# Swapping side chains on a nanobody against a PIN domain protein

The target is a putative nucleic acid-binding protein with a PIN domain, from the TACK group of archaea. Its site spans two helical stretches and nearby loops, mixing hydrophobic and charged side chains.

Target sequence: MLLLDSSAIVNLVKRGDLSVFTKAHTLDLALYESLNAVWKEVHLIKRINVETGFKLTEIIANIFNIIEVRTIKESEKEVLGFSLKEGLTIYDASYIYVAMKEKLTLVTDDAKLRQVASKYVKALPSIDISKENKY

Starting nanobody: DVQLVESGGGLVQPGGSLRLSCAASGDIFRINLMGWYRQAPGKQRELVATIFLDVYAKYADSVKGRFTISRDNAKNTVYLQMNSLRPEDTAVYYCNADIRGSDGEVYDYWGQGTLVTVSS

Predicted structure:
């Protein structure tokens, strides 16, 4: 069972590896982070045009309609404690905390986050996630 | 509980066409992924085509341009249109789906398989 952060979601979408989302989990935070990544590519970097940005956004929205969305509600103090212990932002700490609590493998393309997370959970980059053998 | 039932297999000459169907029934809230796998004698089961939700199709390289996957959401049915069939397409074809049930969980389901034989 996988917990994906926004870096993994965006990179998987860009590669067209959409089947991974059928059983995946993420945080509510990841929607906002993923949309911000698209906004940066359109508005700041100007790597993609507006039409492409809306197409990516449609795919991301469709994924969030079916992916299991988790939250840190009711665990705010535990997440803060973990954040302070590890010197992480609340955002990064939330992914590791939820992965630990739910016994999920964290998938992130942020190497620093993976390094910290590996002390607590299995952590993989998105490129290591291929469609699971369904046999 | 969910059942997948394939149909449309059979014997066909090289260059011919077949259309496979797979209907899902039972405890279905949402079908996240449907697709087709095949297994030839002495070979591993391999991906043929998948359709994520109802619009995002993906194909094995060996079938691109010859096979088309499509889905009828009203009938919870996936189709595989197989054109320009070759002897190497001979296999048992299995329907596969990831389906969200009434308990909110997503499970992986397989059909019984349907035999496609392309005789030279």
């Amino acid at each position: 069972m996988l917990l994906l952060d926004s870096s993994a979601i965006v990179n998987l979408v860009k590669r067209g590896d959409l089947s991974v989302f059928t059983k995946a989990h993420t945080l509510d935070l990841a929607l906002y982070e993923s949309l911000n990544a698209v906004w940066k590519e359109v508005h700041l970097i100007k790597r993609i045009n507006v039409e492409t940005g809306f197409k990516l956004t449609e795919i991301i929205a469709n994924i969030f309609n079916i992916i299991e969305v988790r939250t840190i509600k009711e665990s705010e103090k535990e997440v803060l404690g973990f954040s302070l212990k590890e010197g992480l932002t609340i955002y990064d700490a939330s992914y590791i905390y939820v992965a630990m609590k739910e016994k999920l493998t964290l998938v992130t393309d942020d190497a620093k986050l993976r390094q910290v997370a590996s002390k607590y959970v299995k952590a993989l980059p998105s490129i290591d996630i291929s469609k699971e053998n369904k046999y | 509980d969910v059942q997948l039932v394939e149909s449309g297999g059979g014997l066909v000459q090289p260059g011919g066409s077949l259309r496979l169907s797979c209907a899902a029934s039972g405890d279905i809230f949402r079908i996240n992924l449907m697709g087709w796998y095949r297994q030839a004698p002495g070979k591993q089961r391999e991906l043929v085509a998948t359709i994520f939700l109802d619009v995002y199709a993906k194909y094995a390289d060996s079938v691109k341009g010859r096979f088309t996957i499509s889905r009828d959401n009203a009938k919870n049915t996936v189709y595989l249109q197989m054109n320009s069939l070759r002897p190497e397409d001979t296999a048992v074809y299995y329907c596969n789906a990831d389906i969200r049930g009434s308990d909110g969980e997503v499970y992986d389901y397989w059909g019984q398989g349907t035999l496609v034989t392309v005789s030279s």

Numbering is sequential along each chain, with no antibody scheme applied. All structures and outcomes here are computed predictions, untested by experiment. Each step modifies the running best and is compared with it.

## D to R at position 98

What happens when D becomes R at position 98, in the binder's CDR3? The result is a far poorer predicted binder. The aspartate hydrogen-bonds to target T22 and forms a salt bridge with target K134. Arginine reverses the charge, probably repelling that lysine, and no reliable placement emerges.

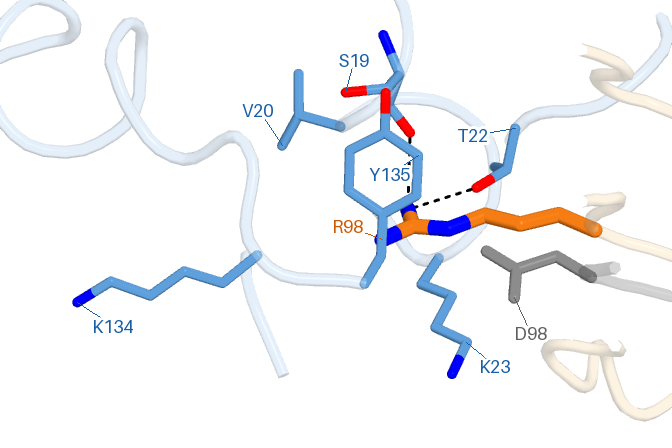
D to R at position 98 near target T22, K23 and K134, with the old side chain gray, the new one orange and target residues blue. Only one of the repeated predictions is pictured each time, with dashes for its possible hydrogen bonds; a bond that most other predictions lack is treated as absent in the text.

## F to Y at position 29

Does F to Y at position 29, in CDR1, matter? It gives a far poorer predicted binder, with an uncertain placement. The phenylalanine has no lasting hold on the target, so contacts do not explain the cost of adding a hydroxyl.

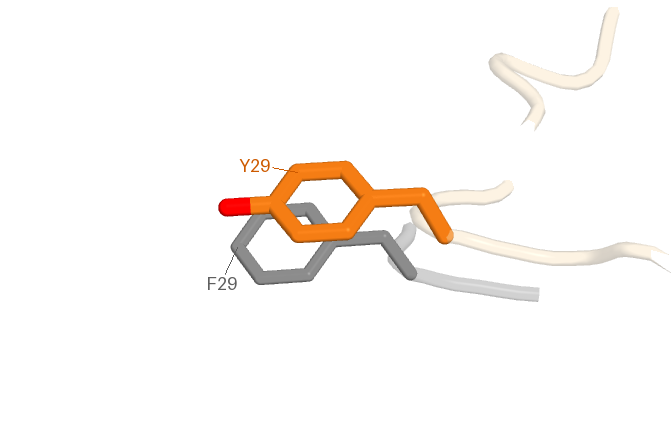
F to Y at position 29, with no target residue close enough to draw.

## D to N at position 98

How does D to N at position 98 fare? This too is a far poorer predicted binder, lacking a trustworthy pose. Asparagine keeps aspartate's shape but cannot form the salt bridge with target K134, suggesting that the charge itself matters.

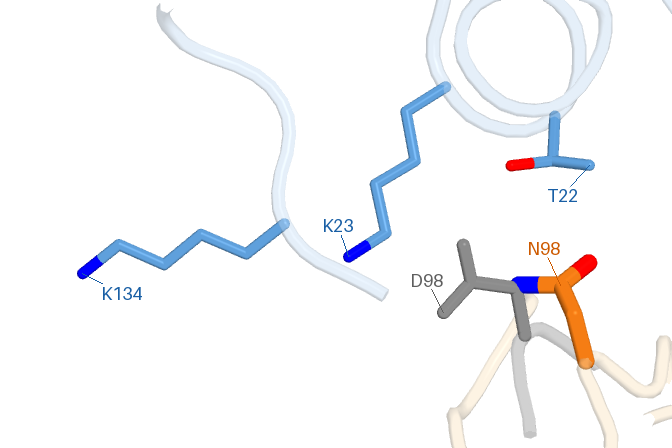
D to N at position 98, beside target T22, K23 and K134.

## F to Y at position 29, N to L at position 32, S to Y at position 102

What if F to Y at position 29 joins N to L at position 32 in CDR1 and S to Y at position 102 in CDR3? Together they make a better predicted binder, and all three enter the running best.

Leucine gives up asparagine's hydrogen bond to the backbone of target T22 but still rests against T22 and I66, whose nonpolar surfaces plausibly suit it. Binder R30 loses its packing against target I66. Positions 29 and 102 make no stable contact before or after. No single swap can be credited, though Y29's failure alone shows that context matters.

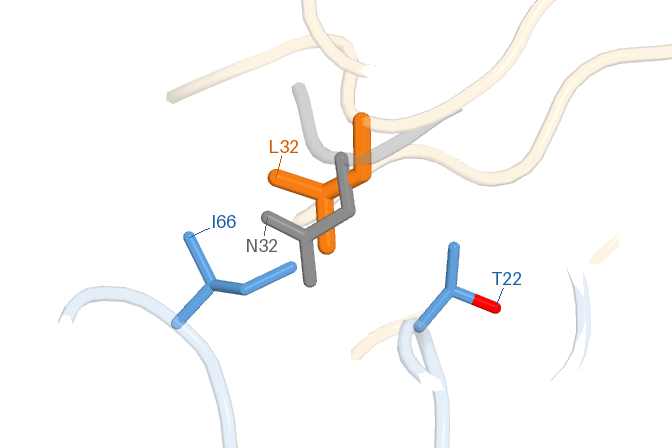
N to L at position 32, beside target T22 and I66.

## L to H at position 32, V to I at position 106, Y to F at position 107

What comes of L to H at position 32 with two CDR3 swaps, V to I at position 106 and Y to F at position 107? The trio yields a far poorer predicted binder with no dependable pose. Beforehand, L32 lies against target T22 and I66, V106 meets target K23, and Y107 only grazes that lysine. Histidine's ring may fit badly, but the effects cannot be separated here.

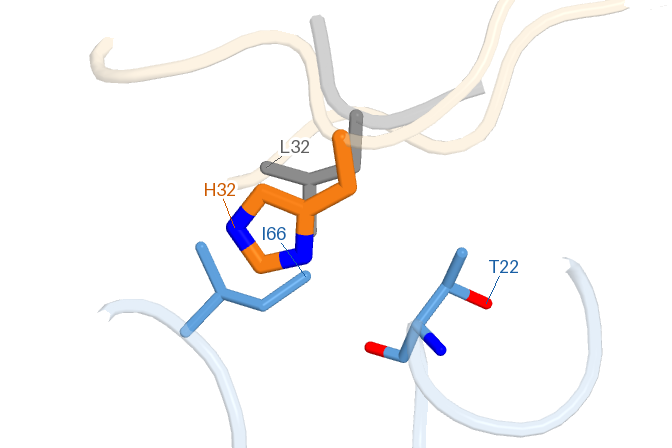
L to H at position 32, with target T22 and I66.

## F to M at position 52

Can M stand in for F at position 52, in CDR2? The variant is a far poorer predicted binder and cannot be placed with confidence. The ring nestles among target L18, F21, T22, I63 and I66. Methionine is also hydrophobic, but its flexible chain probably fills this patch less well.

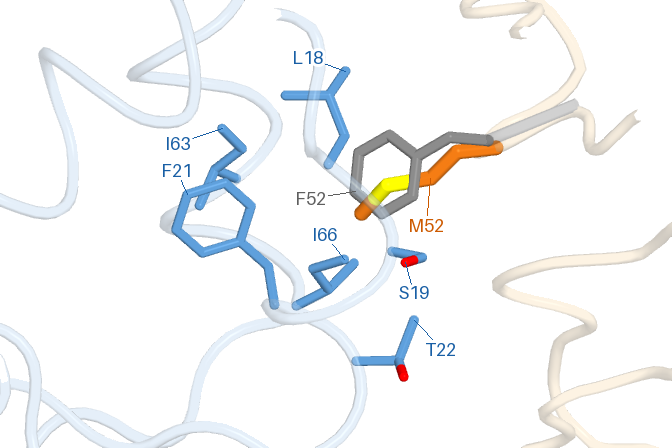
F to M at position 52, among target L18, F21, T22, I63 and I66.

## V to I at position 106

What does V to I at position 106 do alone? It makes a far poorer predicted binder, with its position on the target unresolved. Valine sits against target K23, where even one extra carbon may cause crowding.

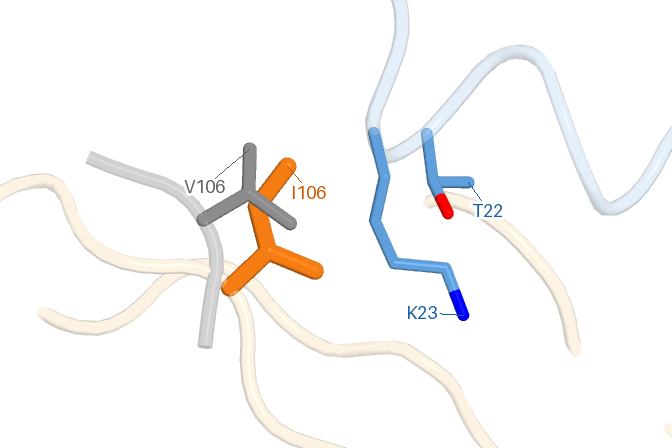
V to I at position 106, beside target T22 and K23.

## L to W at position 33, Y to L at position 56, D to S at position 98

How do L to W at position 33 in CDR1, Y to L at position 56 in CDR2, and D to S at position 98 combine? A far poorer predicted binder results, without a convincing pose. L33 had touched target S19 and T22, while Y56 had covered target L18 and I59 and hydrogen-bonded to N62. Tryptophan adds bulk, leucine lacks the hydroxyl, and serine removes the charge facing target K134. Any could contribute.

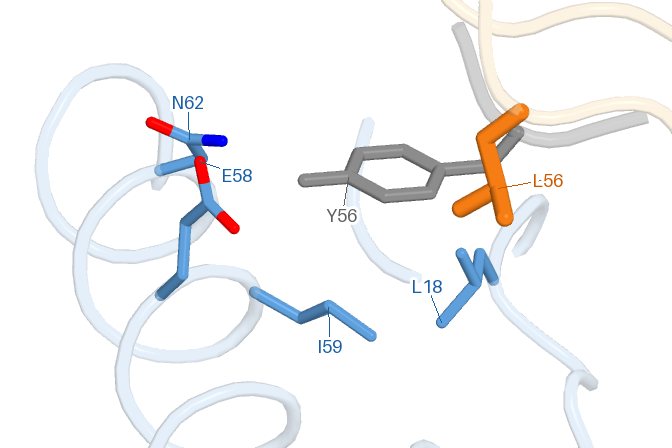
Y to L at position 56, laid onto the earlier pose near target L18, E58, I59 and N62.

## D to N at position 98

Does D to N at position 98 behave differently in the current running best? Again it is a far poorer predicted binder. The nanobody shifts pose, and asparagine merely brushes target K103 where aspartate had held T22 and K134. This fits the idea that the charge anchors the loop.

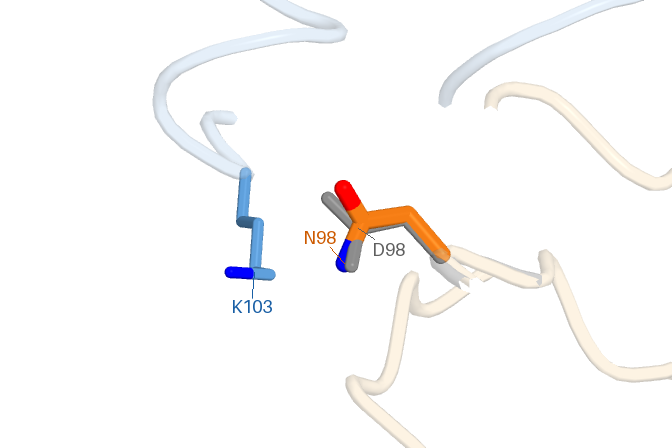
D to N at position 98 near target K103, with the old binder laid onto the new pose.

## L to S at position 32

What about L to S at position 32? Serine leaves a far poorer predicted binder whose placement is unclear. Both leucine and the original asparagine reach target T22 and I66, so serine may simply be too short.

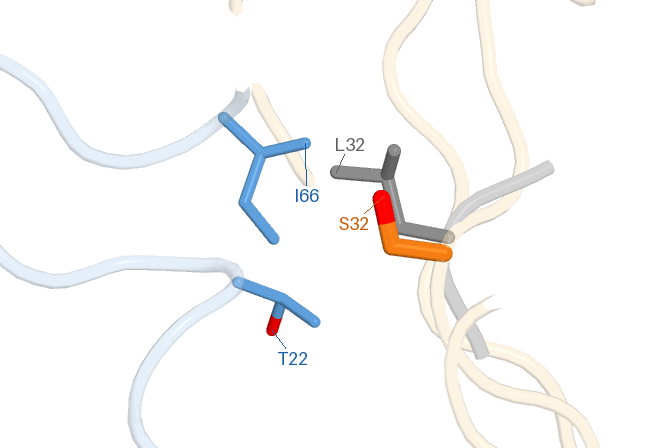
L to S at position 32, beside target T22 and I66.

## L to T at position 53

What follows from L to T at position 53, in CDR2? The design becomes a poorer predicted binder. Leucine leans on target N62 and I66, whereas threonine keeps no consistent contact, probably because it is shorter and more polar.

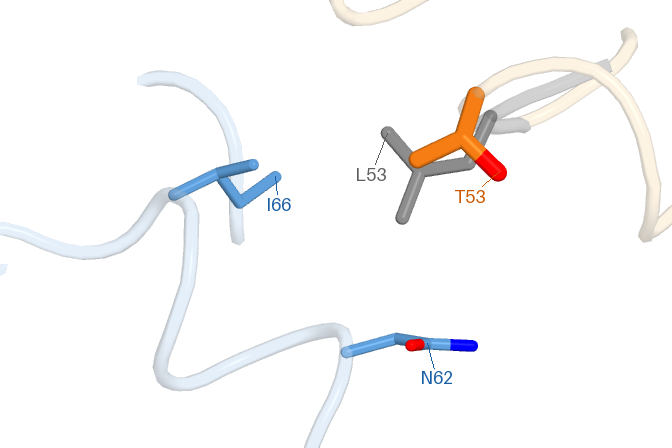
L to T at position 53, beside target N62 and I66.

## K to Y at position 58, R to W at position 100, D to I at position 108

How does the binder take K to Y at position 58 in CDR2, plus R to W at position 100 and D to I at position 108 in CDR3? It becomes a far poorer predicted binder, and no credible pose is found. K58 had paired with target D17, D108 with target K134, and R100 had hydrogen-bonded to the backbone of target I66. Uncharged replacements cannot keep those salt bridges, a likely cost, though no swap is isolated.

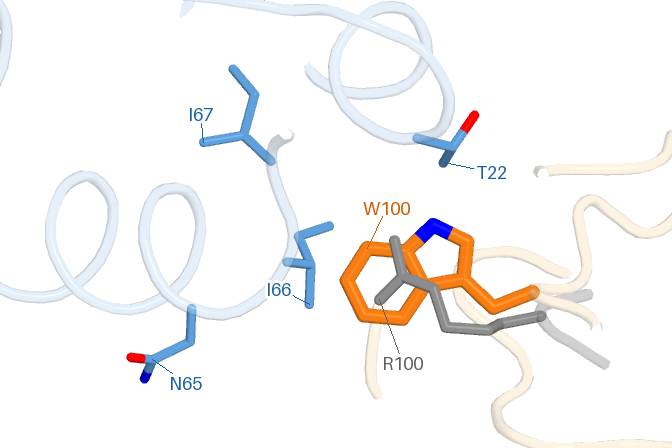
R to W at position 100, laid onto the earlier pose near target T22, N65, I66 and I67.

## I to F at position 28

What is the effect of I to F at position 28, in CDR1? It produces a better predicted binder and joins the running best. Neither residue stays in touch with the target, so contacts leave the gain unexplained. The ring might help shape the loop.

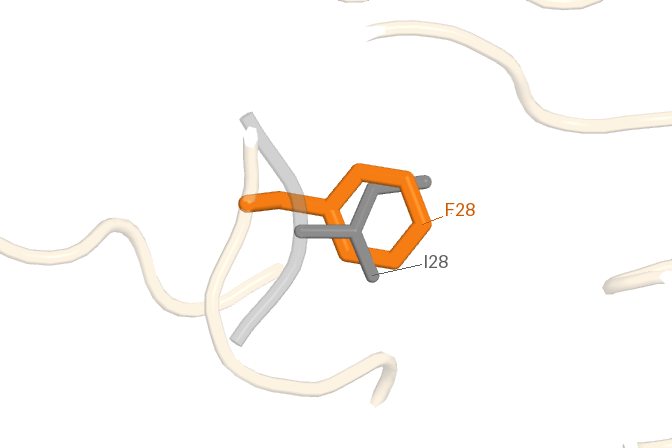
I to F at position 28, with no target residue close enough to draw.

## R to I at position 30

And R to I at position 30, also in CDR1? This is a far poorer predicted binder, with no settled placement. Arginine only skims target I66, too little to explain such a drop.

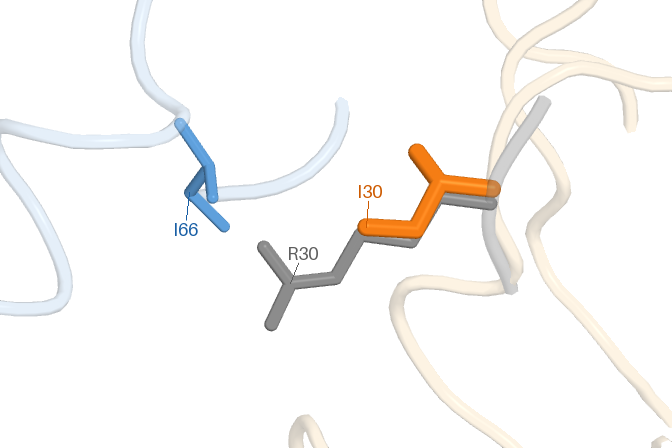
R to I at position 30, near target I66.

## V to I at position 106

With F28 present, how does V to I at position 106 fare? It remains a far poorer predicted binder. Valine now touches target T22 and K23, while isoleucine lands against target K103 in a different pose, consistent with a tight fit at the original spot.

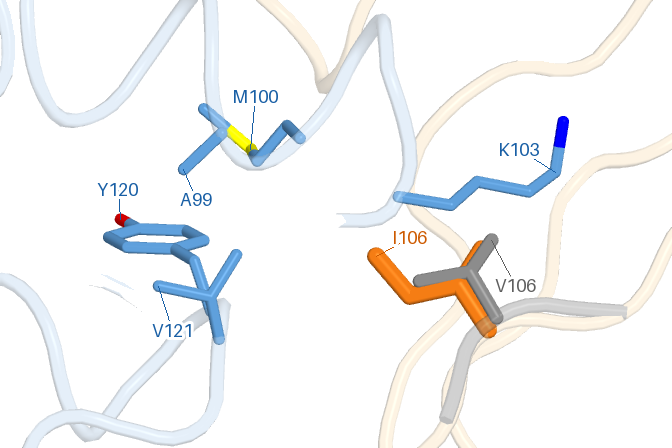
V to I at position 106 near target A99, M100, K103, Y120 and V121, with the old binder laid onto the new pose.

## F to M at position 52

What does F to M at position 52 do in this background? Once more, the outcome is a far poorer predicted binder. Phenylalanine here covers target L18, F21, T22 and I63, while methionine reaches only L18 and I66. Binder L53 also loses target N62, suggesting that the ring helps seat its neighbor.

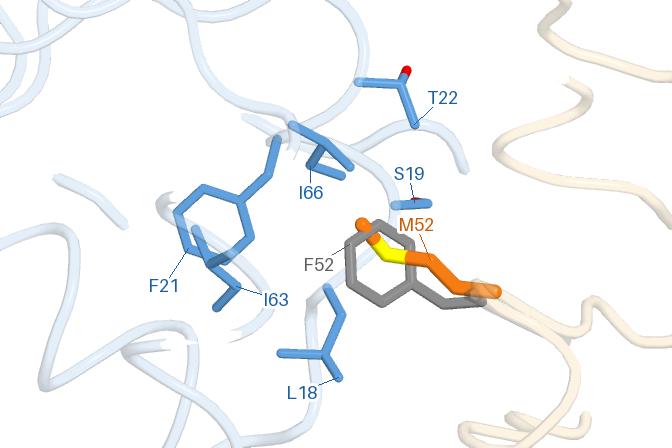
F to M at position 52, with target L18, F21, T22, I63 and I66.

## D to G at position 54

What does D to G at position 54, in CDR2, bring? The swap gives a better predicted binder and is kept. Neither residue makes lasting target contact, so the reason is uncertain. Glycine may ease the turn between binder F52 and Y56.

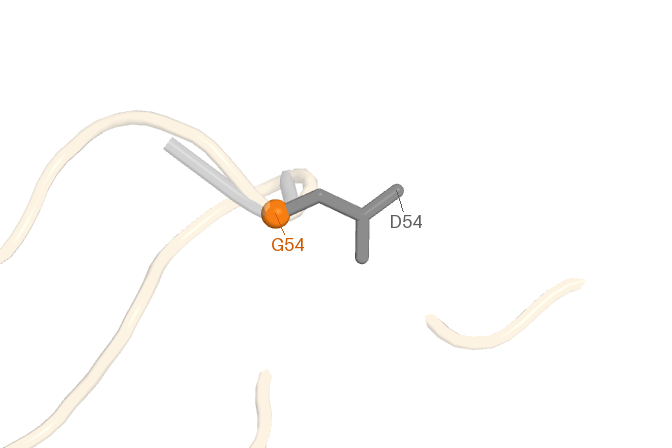
D to G at position 54, with no target residue close enough to draw.

## What this target wants

The best design carries F28, Y29, L32, G54 and Y102. It is a far better predicted binder than the start, with a moderately confident interface.

Final nanobody: DVQLVESGGGLVQPGGSLRLSCAASGDFYRILLMGWYRQAPGKQRELVATIFLGVYAKYADSVKGRFTISRDNAKNTVYLQMNSLRPEDTAVYYCNADIRGYDGEVYDYWGQGTLVTVSS

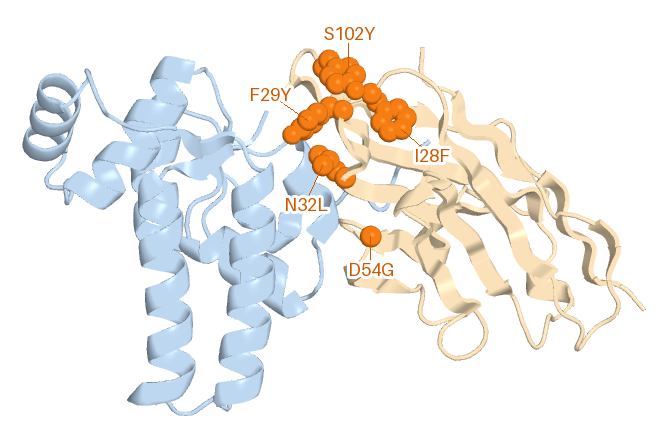
The final complex, with the target pale blue, the binder pale orange and side chains that differ from the start as orange spheres.

The predictions favor an aromatic ring at binder position 52, filling the patch around target L18, F21 and I63. They favor leucines at 32 and 53 against target I66, and compact valine at 106 against target T22 and K23. Position 98 wants a negative charge, which in the final model pairs with target K131 and K134.

Binder L33, Y56, K58, R100 and D108 also carry contacts, but change only in groups, so their individual importance is uncertain. Framework residues Y37, R45 and W110, never varied, rest against target K134 or Y135.

The predictions argue against removing the charge at 98, losing the ring at 52, shortening 32 or 53, enlarging 106, or putting isoleucine at 30. They favor F28 and G54 despite their lack of steady contact, so loop positions beside the interface deserve attention too.